The target is SwrAA, a swarming motility protein from Bacillus, and the sequence shown may be a single domain of it.

Target sequence: MGKKSSTIRKKIFEQLFQEMKKRDNSLHLSNVRVYKGVQFFCIYLANYTEIKHIDEICKIVIEDFFQYLLNNQKQNGMSLSDMKKTISAIQEITNVSSCEHLFDFSLSNLSLWAKLK

The site has a largely hydrophobic patch, made of Leu80, Phe105, Leu107, Leu110, Trp113 and Leu116, and a polar patch that includes Asn31, Arg33, Ser79, Ser81, Asp82, Lys84 and Lys85. A 76-residue minibinder starts with its third helix lying across both.

Starting binder: SLLRRARRLFRKADRLGVESEDFRRARDALRRAERSVRRSGGKASASQRRLLVAIIEFAKFLIEEHRDDVEERRRR

Computed backbone of the complex, before any changes:
């Protein structure tokens, strides 16, 4: 039942995003669309998870975030290309499966492409 | 129709110089989908429409990836 107040959510967001910026050694955040995508990630974590520190982020958290983006694409305005870049940046910055492609962006994954109507 | 939309999109990709294995596979998939719809009397079924939507969305993705690559090269 841990519905957090807006003040607490804002504090958690700011803390997470600062940690992301500190770890962005490859300057992913210099890309405006990736910057926005990583902000969405930190907002997502603050609003829908109990995560407060970057080291708590695991593979399933990133997978759940991707599903959240797909399910809310009209609201977030992100293309799949933006989503792909954002996920890659998150994996590298958090060092979570950073050498692994977590999602299949090939045409053979028809369920992915058919969801985007 | 979805076929007309898909054809227009693939012509755009050709004009932009999109050339990749993924794009070749997508074009082949579109050609197969066109033949399938034609064999069904020209009216796409629900499953054929889902496939065409997937092909369209995949092609849009490839076009965006290509444009980003070109812009990155120009900044350097």
């Amino acid at each position: 039942m841990g519905k957090k107040s807006s003040t607490i959510r804002k504090k958690i967001f700011e803390q997470l995003f600062q940690e992301m910026k500190k770890r962005d050694n490859s300057l992913h955040l210099s890309n405006v669309r990736v910057y926005k995508g990583v902000q969405f990630f930190c907002i997502y974590l603050a609003n829908y998870t109990e995560i407060k520190h970057i080291d708590e982020i695991c593979k399933i958290v990133i997978e759940d975030f991707f599903q959240y983006l797909l399910n809310n694409q009209k609201q977030n305005g992100m293309s799949l290309s933006d989503m792909k870049k954002t996920i890659s940046a998150i994996q590298e910055i958090t060092n979570v499966s950073s050498c692994e492609h977590l999602f299949d962006f090939s045409l053979s994954n028809l369920s992915l492409w058919a969801k985007l109507k | 129709s979805l076929l007309r939309r898909a054809r227009r999109l693939f012509r755009k990709a050709d004009r932009l110089g999109v050339e990749s294995e993924d794009f070749r596979r997508a074009r082949d998939a579109l050609r197969r989908a066109e033949r399938s719809v034609r064999r069904s009397g020209g009216k796409a079924s629900a499953s054929q429409r889902r496939l065409l939507v997937a092909i369209i969305e995949f092609a849009k993705f490839l076009i965006e990836e290509h444009r980003d690559d070109v812009e990155e090269r120009r900044r350097r």

All structures and changes in binding described here are computed, and none has been measured. Each mutant is made from the template, the best design so far, and compared with it. Changed residues always belong to the binder, and the residues they touch belong to the target.

What happens on changing alanine 26 to isoleucine and glutamate 64 to aspartate? Ala26, in helix 2, grazes the target's Leu107. Glu64, in helix 3, hydrogen-bonds to Ser79 and rests on Ser81, near the like charge of Asp82.

Result: Predicted affinity falls, and the mutant cannot be placed reliably. Aspartate keeps the negative charge with less reach, and isoleucine adds bulk, so either could be responsible.

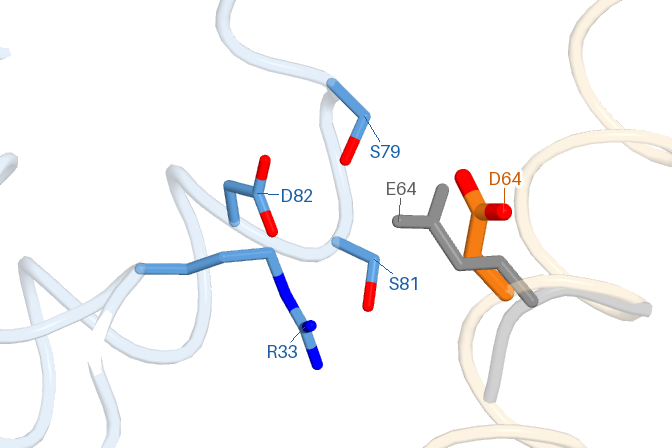
Glutamate 64 to aspartate near Arg33, Ser79, Ser81 and Asp82, with the old side chain gray, the new one orange and target residues blue. The close-ups each come from a single predicted structure, whose polar contacts are dashed; the description keeps to bonds found in a majority of the models.

How does the binder fare with alanine 54 to lysine and phenylalanine 58 to isoleucine? Both lie against the target's Trp113 from helix 3, and Phe58 also covers Ser106 and Leu107.

Result: This is a predicted loss, with no dependable binding geometry. A long, charged side chain and the removal of a flat ring may both suit this hydrophobic surface poorly.

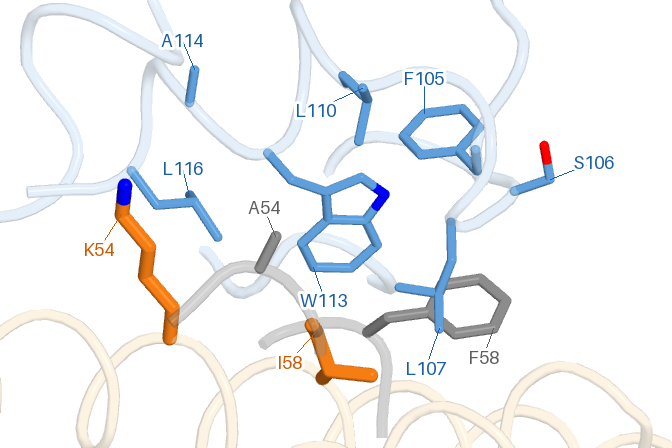
Alanine 54 to lysine and phenylalanine 58 to isoleucine near the target's Leu107, Leu110 and Trp113.

What about isoleucine 55 to glycine with glutamate 64 to asparagine? Ile55, in helix 3, only brushes Leu107, while Glu64 meets Ser79 and Ser81.

Result: The pair is predicted to be harmful, and the mutant's position on the target is uncertain. Glycine favors helices poorly and may loosen the binder's own packing.

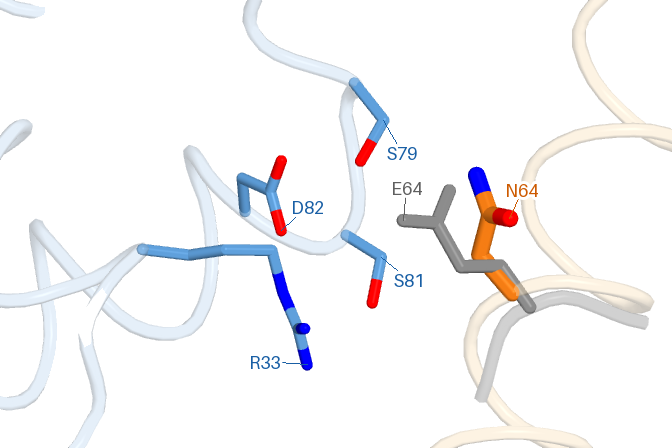
Glutamate 64 to asparagine beside the target's Ser79, Ser81 and Asp82.

What follows from isoleucine 55 to methionine and phenylalanine 61 to leucine? Ile55 skims Leu107, and Phe61 nestles among the target's Leu80, Ser81, Lys84, Phe105 and Trp113.

Result: Predicted affinity falls, and no convincing complex forms. Both replacements are hydrophobic, so shape may be the issue: leucine probably fills less of the space the ring occupied.

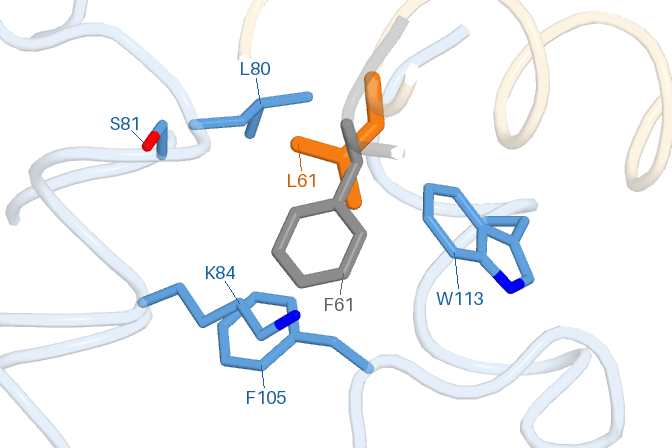
Phenylalanine 61 to leucine among the target's Leu80, Lys84, Phe105 and Trp113.

Suppose valine 53 changes to phenylalanine and glutamate 64 to asparagine: what then? Val53, in helix 3, lightly touches Trp113, and Glu64 has its hydrogen bond to Ser79.

Result: The pair is predicted to be harmless, leaving binding about level. Phe53 rests on Lys117, while Asn64 only grazes Ser79 and Ser81. A gain may offset a loss here, or Asn64 may be tolerated, which would point to Gly55 as the earlier problem. The template stays.

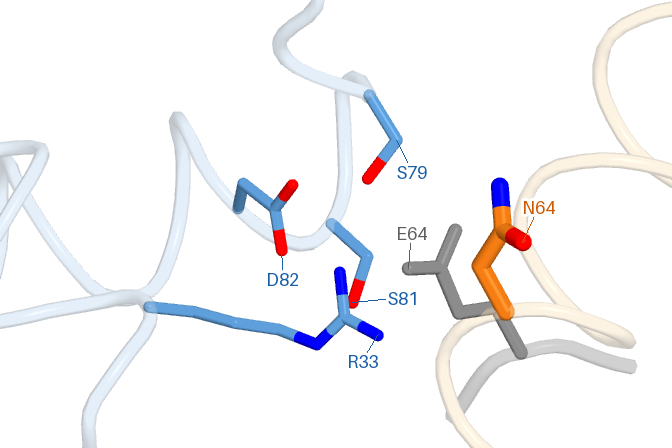
Glutamate 64 to asparagine with the target's Arg33, Ser79, Ser81 and Asp82.

What do serine 47 to alanine and phenylalanine 58 to methionine do? Ser47, in helix 3, has no lasting target contact, whereas Phe58 lies on Ser106, Leu107 and Trp113.

Result: They give a predicted loss and no reliable placement. Position 58 is the likelier cause, since flexible methionine lacks the ring's broad, rigid face.

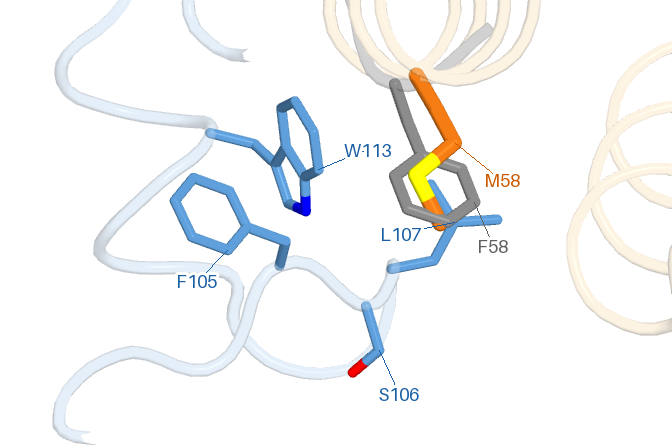
Phenylalanine 58 to methionine near the target's Ser106, Leu107 and Trp113.

How about alanine 26 to tryptophan with phenylalanine 58 to serine? Ala26 just reaches Leu107, which Phe58 covers along with Ser106 and Trp113.

Result: Predicted affinity falls, and the docking is unsettled. Serine probably leaves hydrophobic surface bare, and tryptophan may be too large for its position.

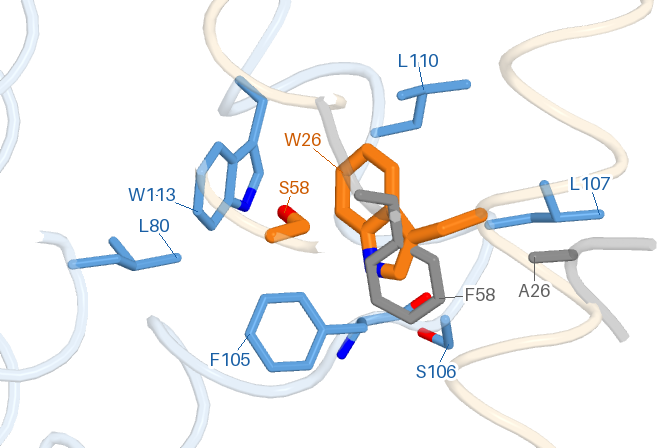
Alanine 26 to tryptophan and phenylalanine 58 to serine near the target's Phe105, Leu107 and Trp113.

What comes of glutamate 57 to aspartate, phenylalanine 58 to asparagine, phenylalanine 61 to methionine and glutamate 64 to isoleucine? Along helix 3, Glu57 leans on Leu116, both rings meet Trp113, and Glu64 bonds to Ser79.

Result: The set is predicted to be harmful, and the complex is poorly defined. Losing both rings is a plausible cause, although no change is tested alone.

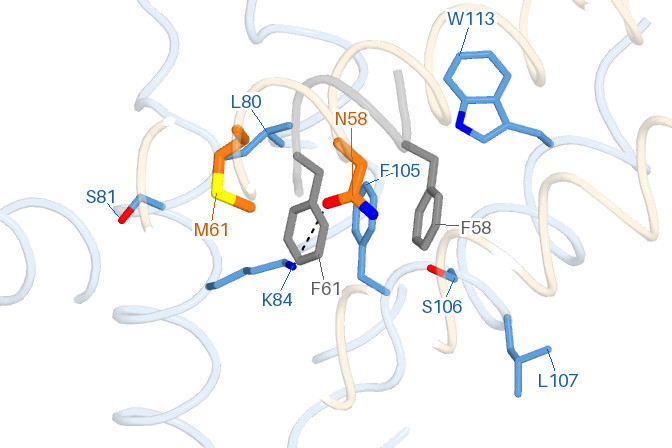
Phenylalanine 58 to asparagine and phenylalanine 61 to methionine near the target's Leu80, Phe105, Leu107 and Trp113.

What is the effect of alanine 54 to phenylalanine and glutamate 65 to alanine? Ala54 sits against Trp113. Glu65, in helix 3, hydrogen-bonds to Ser81 and forms salt bridges with Lys84 and Lys85.

Result: Another predicted loss comes without a trustworthy placement. Position 54 may lack room for a ring, as it may for lysine, and alanine at 65 cannot pair with the target's lysines.

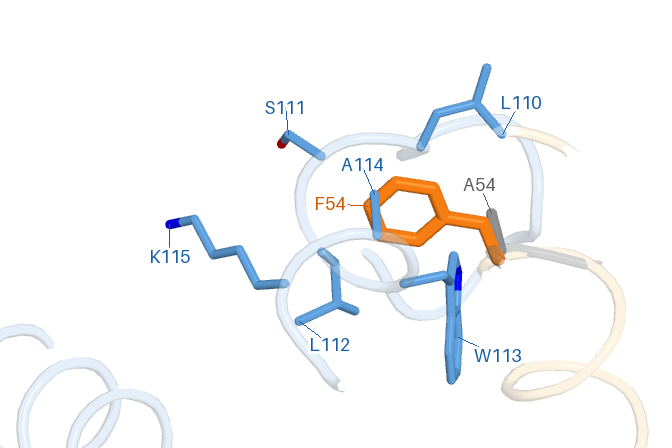
Alanine 54 to phenylalanine near the target's Leu110, Trp113 and Ala114, with the mutant laid onto the earlier design's pose.

What happens with valine 53 to asparagine and glutamate 57 to glutamine? Val53 brushes Trp113, and Glu57 lies against Leu116.

Result: Predicted affinity rises, and this mutant becomes the template. Asn53 hydrogen-bonds to the backbone of Leu116, Gln57 keeps the contact with that leucine, and the binder's Glu64 no longer sits close to Asp82. Neutral amides may suit this edge, where hydrophobic side chains adjoin accessible backbone, but the two changes share the credit.

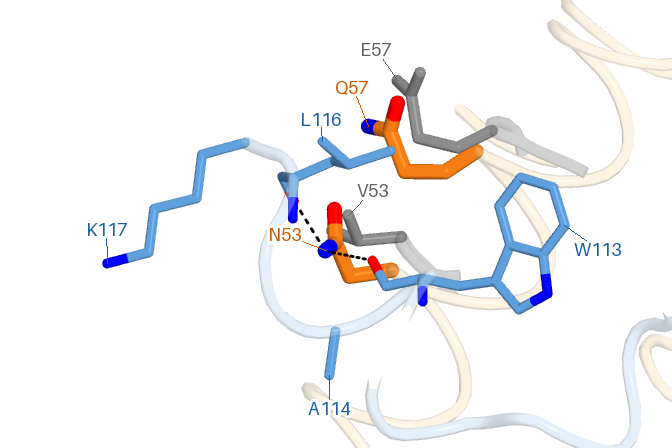
Valine 53 to asparagine and glutamate 57 to glutamine beside the target's Trp113, Leu116 and Lys117.

What if asparagine 53 then changes to methionine and glutamine 57 to isoleucine? Asn53 bonds to the Leu116 backbone, and Gln57 rests on the same residue.

Result: The pair is predicted to be harmful. Ile57 touches Trp113, Leu116 and Lys117, but Met53 finds no steady partner. The binder's Ala54 also leaves Trp113, and Glu65 loses its bond to Ser81. Wider packing at 57 apparently does not repay these losses.

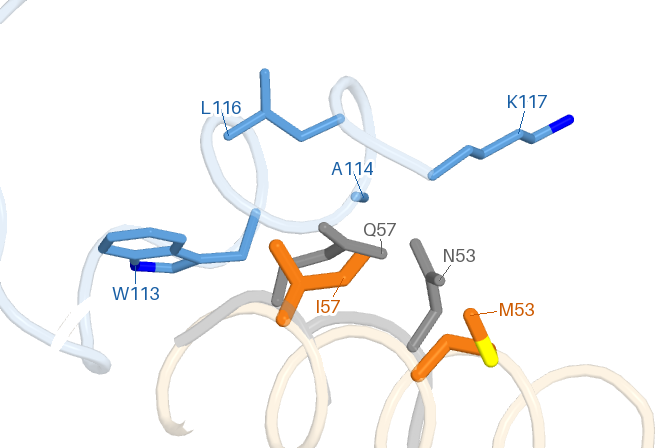
Asparagine 53 to methionine and glutamine 57 to isoleucine near the target's Trp113, Leu116 and Lys117.

How do glutamine 57 to methionine, phenylalanine 61 to glutamine, aspartate 68 to glutamate and glutamate 71 to glutamine fare together? Gln57 touches Leu116, and Phe61 sits among Leu80, Phe105 and Trp113. Further along helix 3, Asp68 bonds to Ser81 and pairs with Lys85 near Asp82, while Glu71 has no regular partner.

Result: Predicted affinity falls sharply, and no clear arrangement emerges. A polar amide in the ring's hydrophobic pocket is the main suspect, though the other changes may contribute.

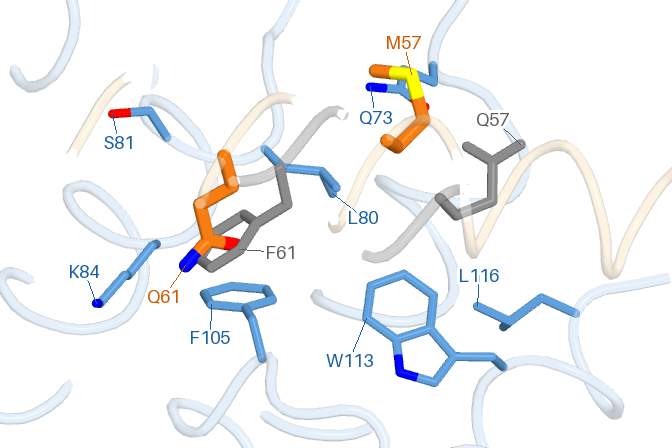
Phenylalanine 61 to glutamine and glutamine 57 to methionine near the target's Leu80, Phe105, Trp113 and Leu116.

What about alanine 26 to tyrosine, leucine 51 to glutamate, phenylalanine 61 to leucine and aspartate 68 to alanine? Ala26 grazes Leu107, Leu51 in helix 3 meets Leu110, Phe61 fills its pocket, and Asp68 engages Ser81 and Lys85.

Result: The predicted loss is large, and the mutant has no credible placement. It puts a charge in a leucine contact, removes a ring and gives up a salt bridge, any of which could hurt.

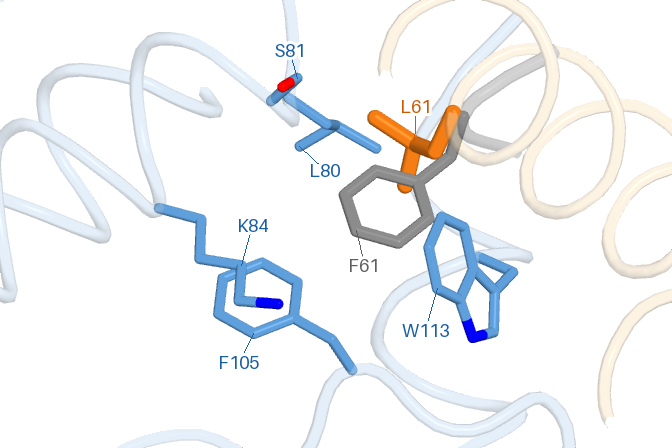
Phenylalanine 61 to leucine near the target's Leu80, Phe105 and Trp113, with the mutant laid onto the earlier design's pose.

What do arginine 25 to glutamate and serine 40 to asparagine bring? Both lie in helix 2, without steady target contact.

Result: They bring a predicted gain and are carried forward. Glu25 just brushes Leu107, and Asn40 stays clear, so the contacts explain little. Better charge balance in this arginine-rich binder is one possibility.

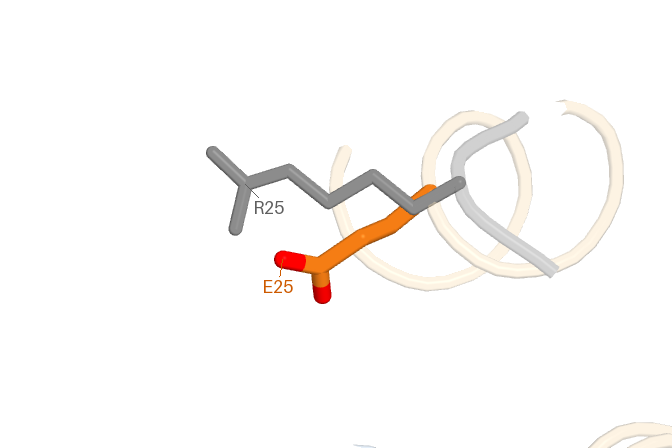
Arginine 25 to glutamate, with no target residue close enough to draw.

What follows from alanine 29 to leucine, asparagine 53 to arginine, aspartate 68 to asparagine and glutamate 72 to lysine? Ala29, in helix 2, skims Leu107, and Asn53 bonds to the Leu116 backbone. Asp68 pairs with Arg33 and Lys85 and bonds to Ser81, while Glu72, in helix 3, bonds to Asn31.

Result: Predicted affinity falls steeply. Leu29 packs against Leu107, but Arg53 only grazes Lys117, and Lys72 has no partner. Asn68 hydrogen-bonds to Arg33 and Ser81 and rests on Lys85, without the salt bridges. Making the binder more positive opposite these basic residues probably costs attraction.

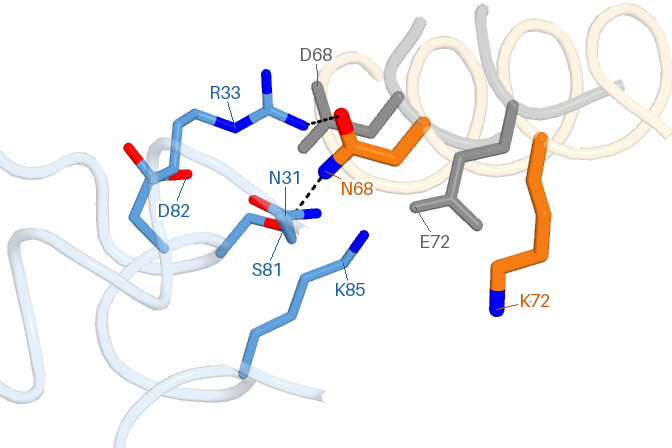
Aspartate 68 to asparagine and glutamate 72 to lysine near the target's Asn31, Arg33 and Lys85.

How does the binder respond to glutamate 34 to arginine, arginine 49 to glutamate, arginine 50 to isoleucine and alanine 59 to valine? Glu34 is in helix 2 and the others are in helix 3, and none touches the target consistently.

Result: The set is predicted to be helpful and joins the template. The new side chains also stay off the target, so contacts do not explain the gain. The effect may lie within the binder's own fold.

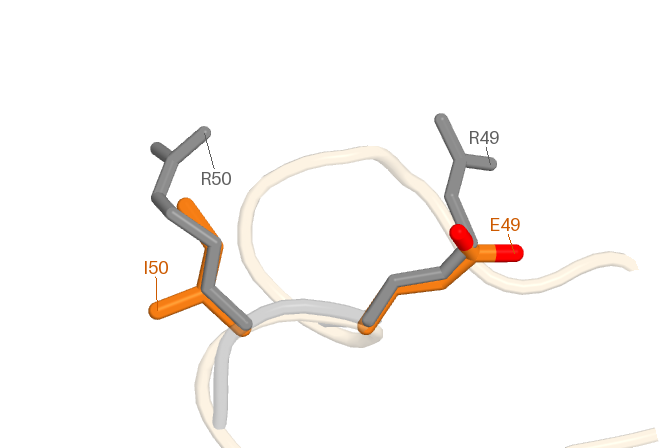
Arginine 49 to glutamate and arginine 50 to isoleucine, with no target residue near enough to show.

What about phenylalanine 10 to isoleucine and aspartate 22 to lysine? These sit in helices 1 and 2, respectively, and neither keeps a target contact.

Result: Predicted affinity rises, and both changes are kept. Ile10 remains away from the target, and Lys22 comes near the like charge of Lys84, which would not itself help. The binder's Glu25 now packs on Leu107, Asn53 switches its backbone bond from Leu116 to Trp113, and Glu65 lets go of Ser81. A small shift in seating may underlie the gain.

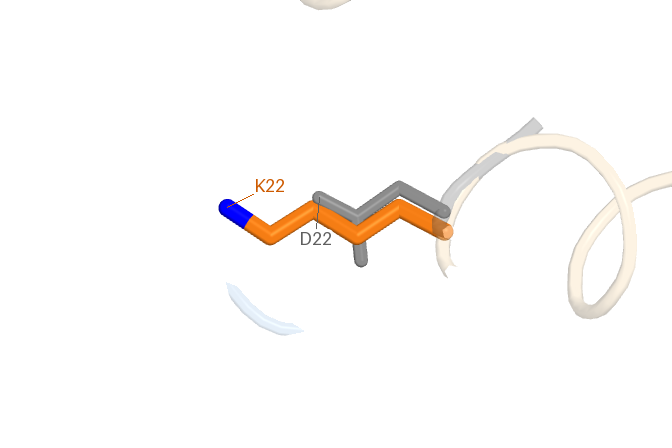
Aspartate 22 to lysine, with no target residue within drawing range.

What happens with glutamine 57 to valine and aspartate 68 to tyrosine? Gln57 lies on Trp113 and Leu116. Asp68 forms salt bridges with Arg33 and Lys85 and bonds to Ser81, close to Asp82.

Result: This is a predicted loss, so the template stands. Val57 adds contact with Lys117. Tyr68 hydrogen-bonds to Arg33 and Asp82 and packs broadly, but cannot form salt bridges. The binder's Glu65 regains Ser81, yet Asn53 and Glu64 lose their bonds to the target's backbone. Glu64 also nears Asp82, and the binder's Arg67 nears Arg33. Lost bonds and close like charges probably outweigh the added packing.

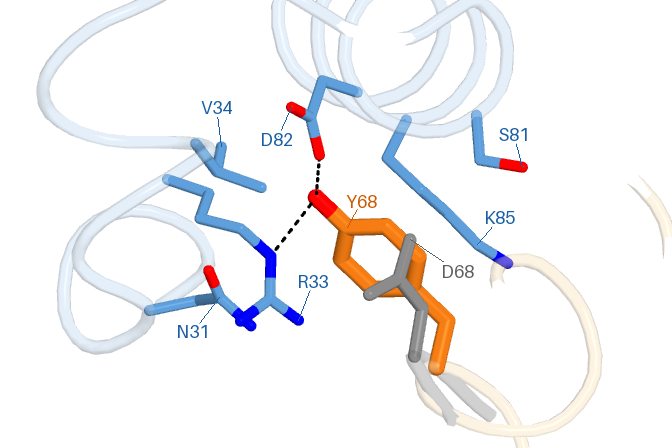
Aspartate 68 to tyrosine near the target's Arg33, Ser81, Asp82 and Lys85, with the old binder laid onto the new pose.

The best design is therefore the template carrying Ile10, Lys22, Glu25, Arg34, Asn40, Glu49, Ile50, Asn53, Gln57 and Val59. It is predicted to bind far better than the starting binder, with a confidently modelled interface.

Final binder: SLLRRARRLIRKADRLGVESEKFREARDALRRARRSVRRNGGKASASQEILLNAIIQFVKFLIEEHRDDVEERRRR

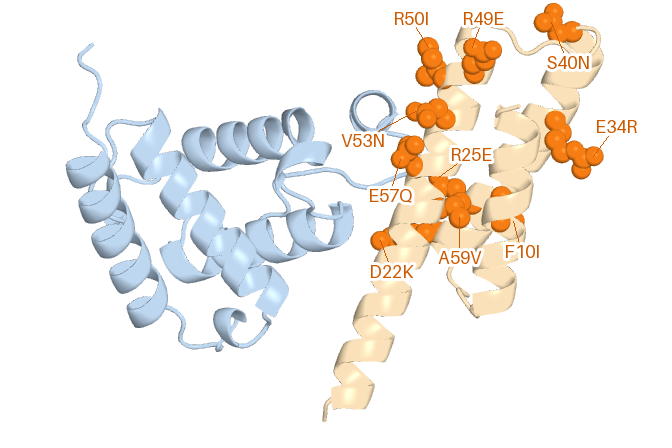
The whole final complex, with the target pale blue, the binder pale orange and side chains that differ from the start shown as orange spheres.

For this target, the predictions favor a helix with phenylalanines at binder positions 58 and 61, covering the target's Leu107, Phe105, Leu80 and Trp113, and a small residue at 54 against Trp113. At the edge by Trp113 and Leu116, they favor neutral amides at 53 and 57, with Asn53 bonding to the target's backbone.

Across the polar patch they favor acidic side chains. The binder's Glu65 pairs with Lys84, Asp68 with Arg33 and Lys85, Glu71 with Arg33, and Glu72 with Lys85 while also bonding to Asn31. Glu64 bonds to the backbone of Leu80 and Ser81, though a mutant with asparagine at 64 holds level. Changes away from direct contact can also bring predicted gains.

The predictions disfavor replacing either ring, enlarging 26 or 54, putting branched hydrophobic residues at 57, and removing the negative charge at 65, 68 or 72. Because every mutant combines changes, these preferences are inferred from patterns, and none is established for a single position.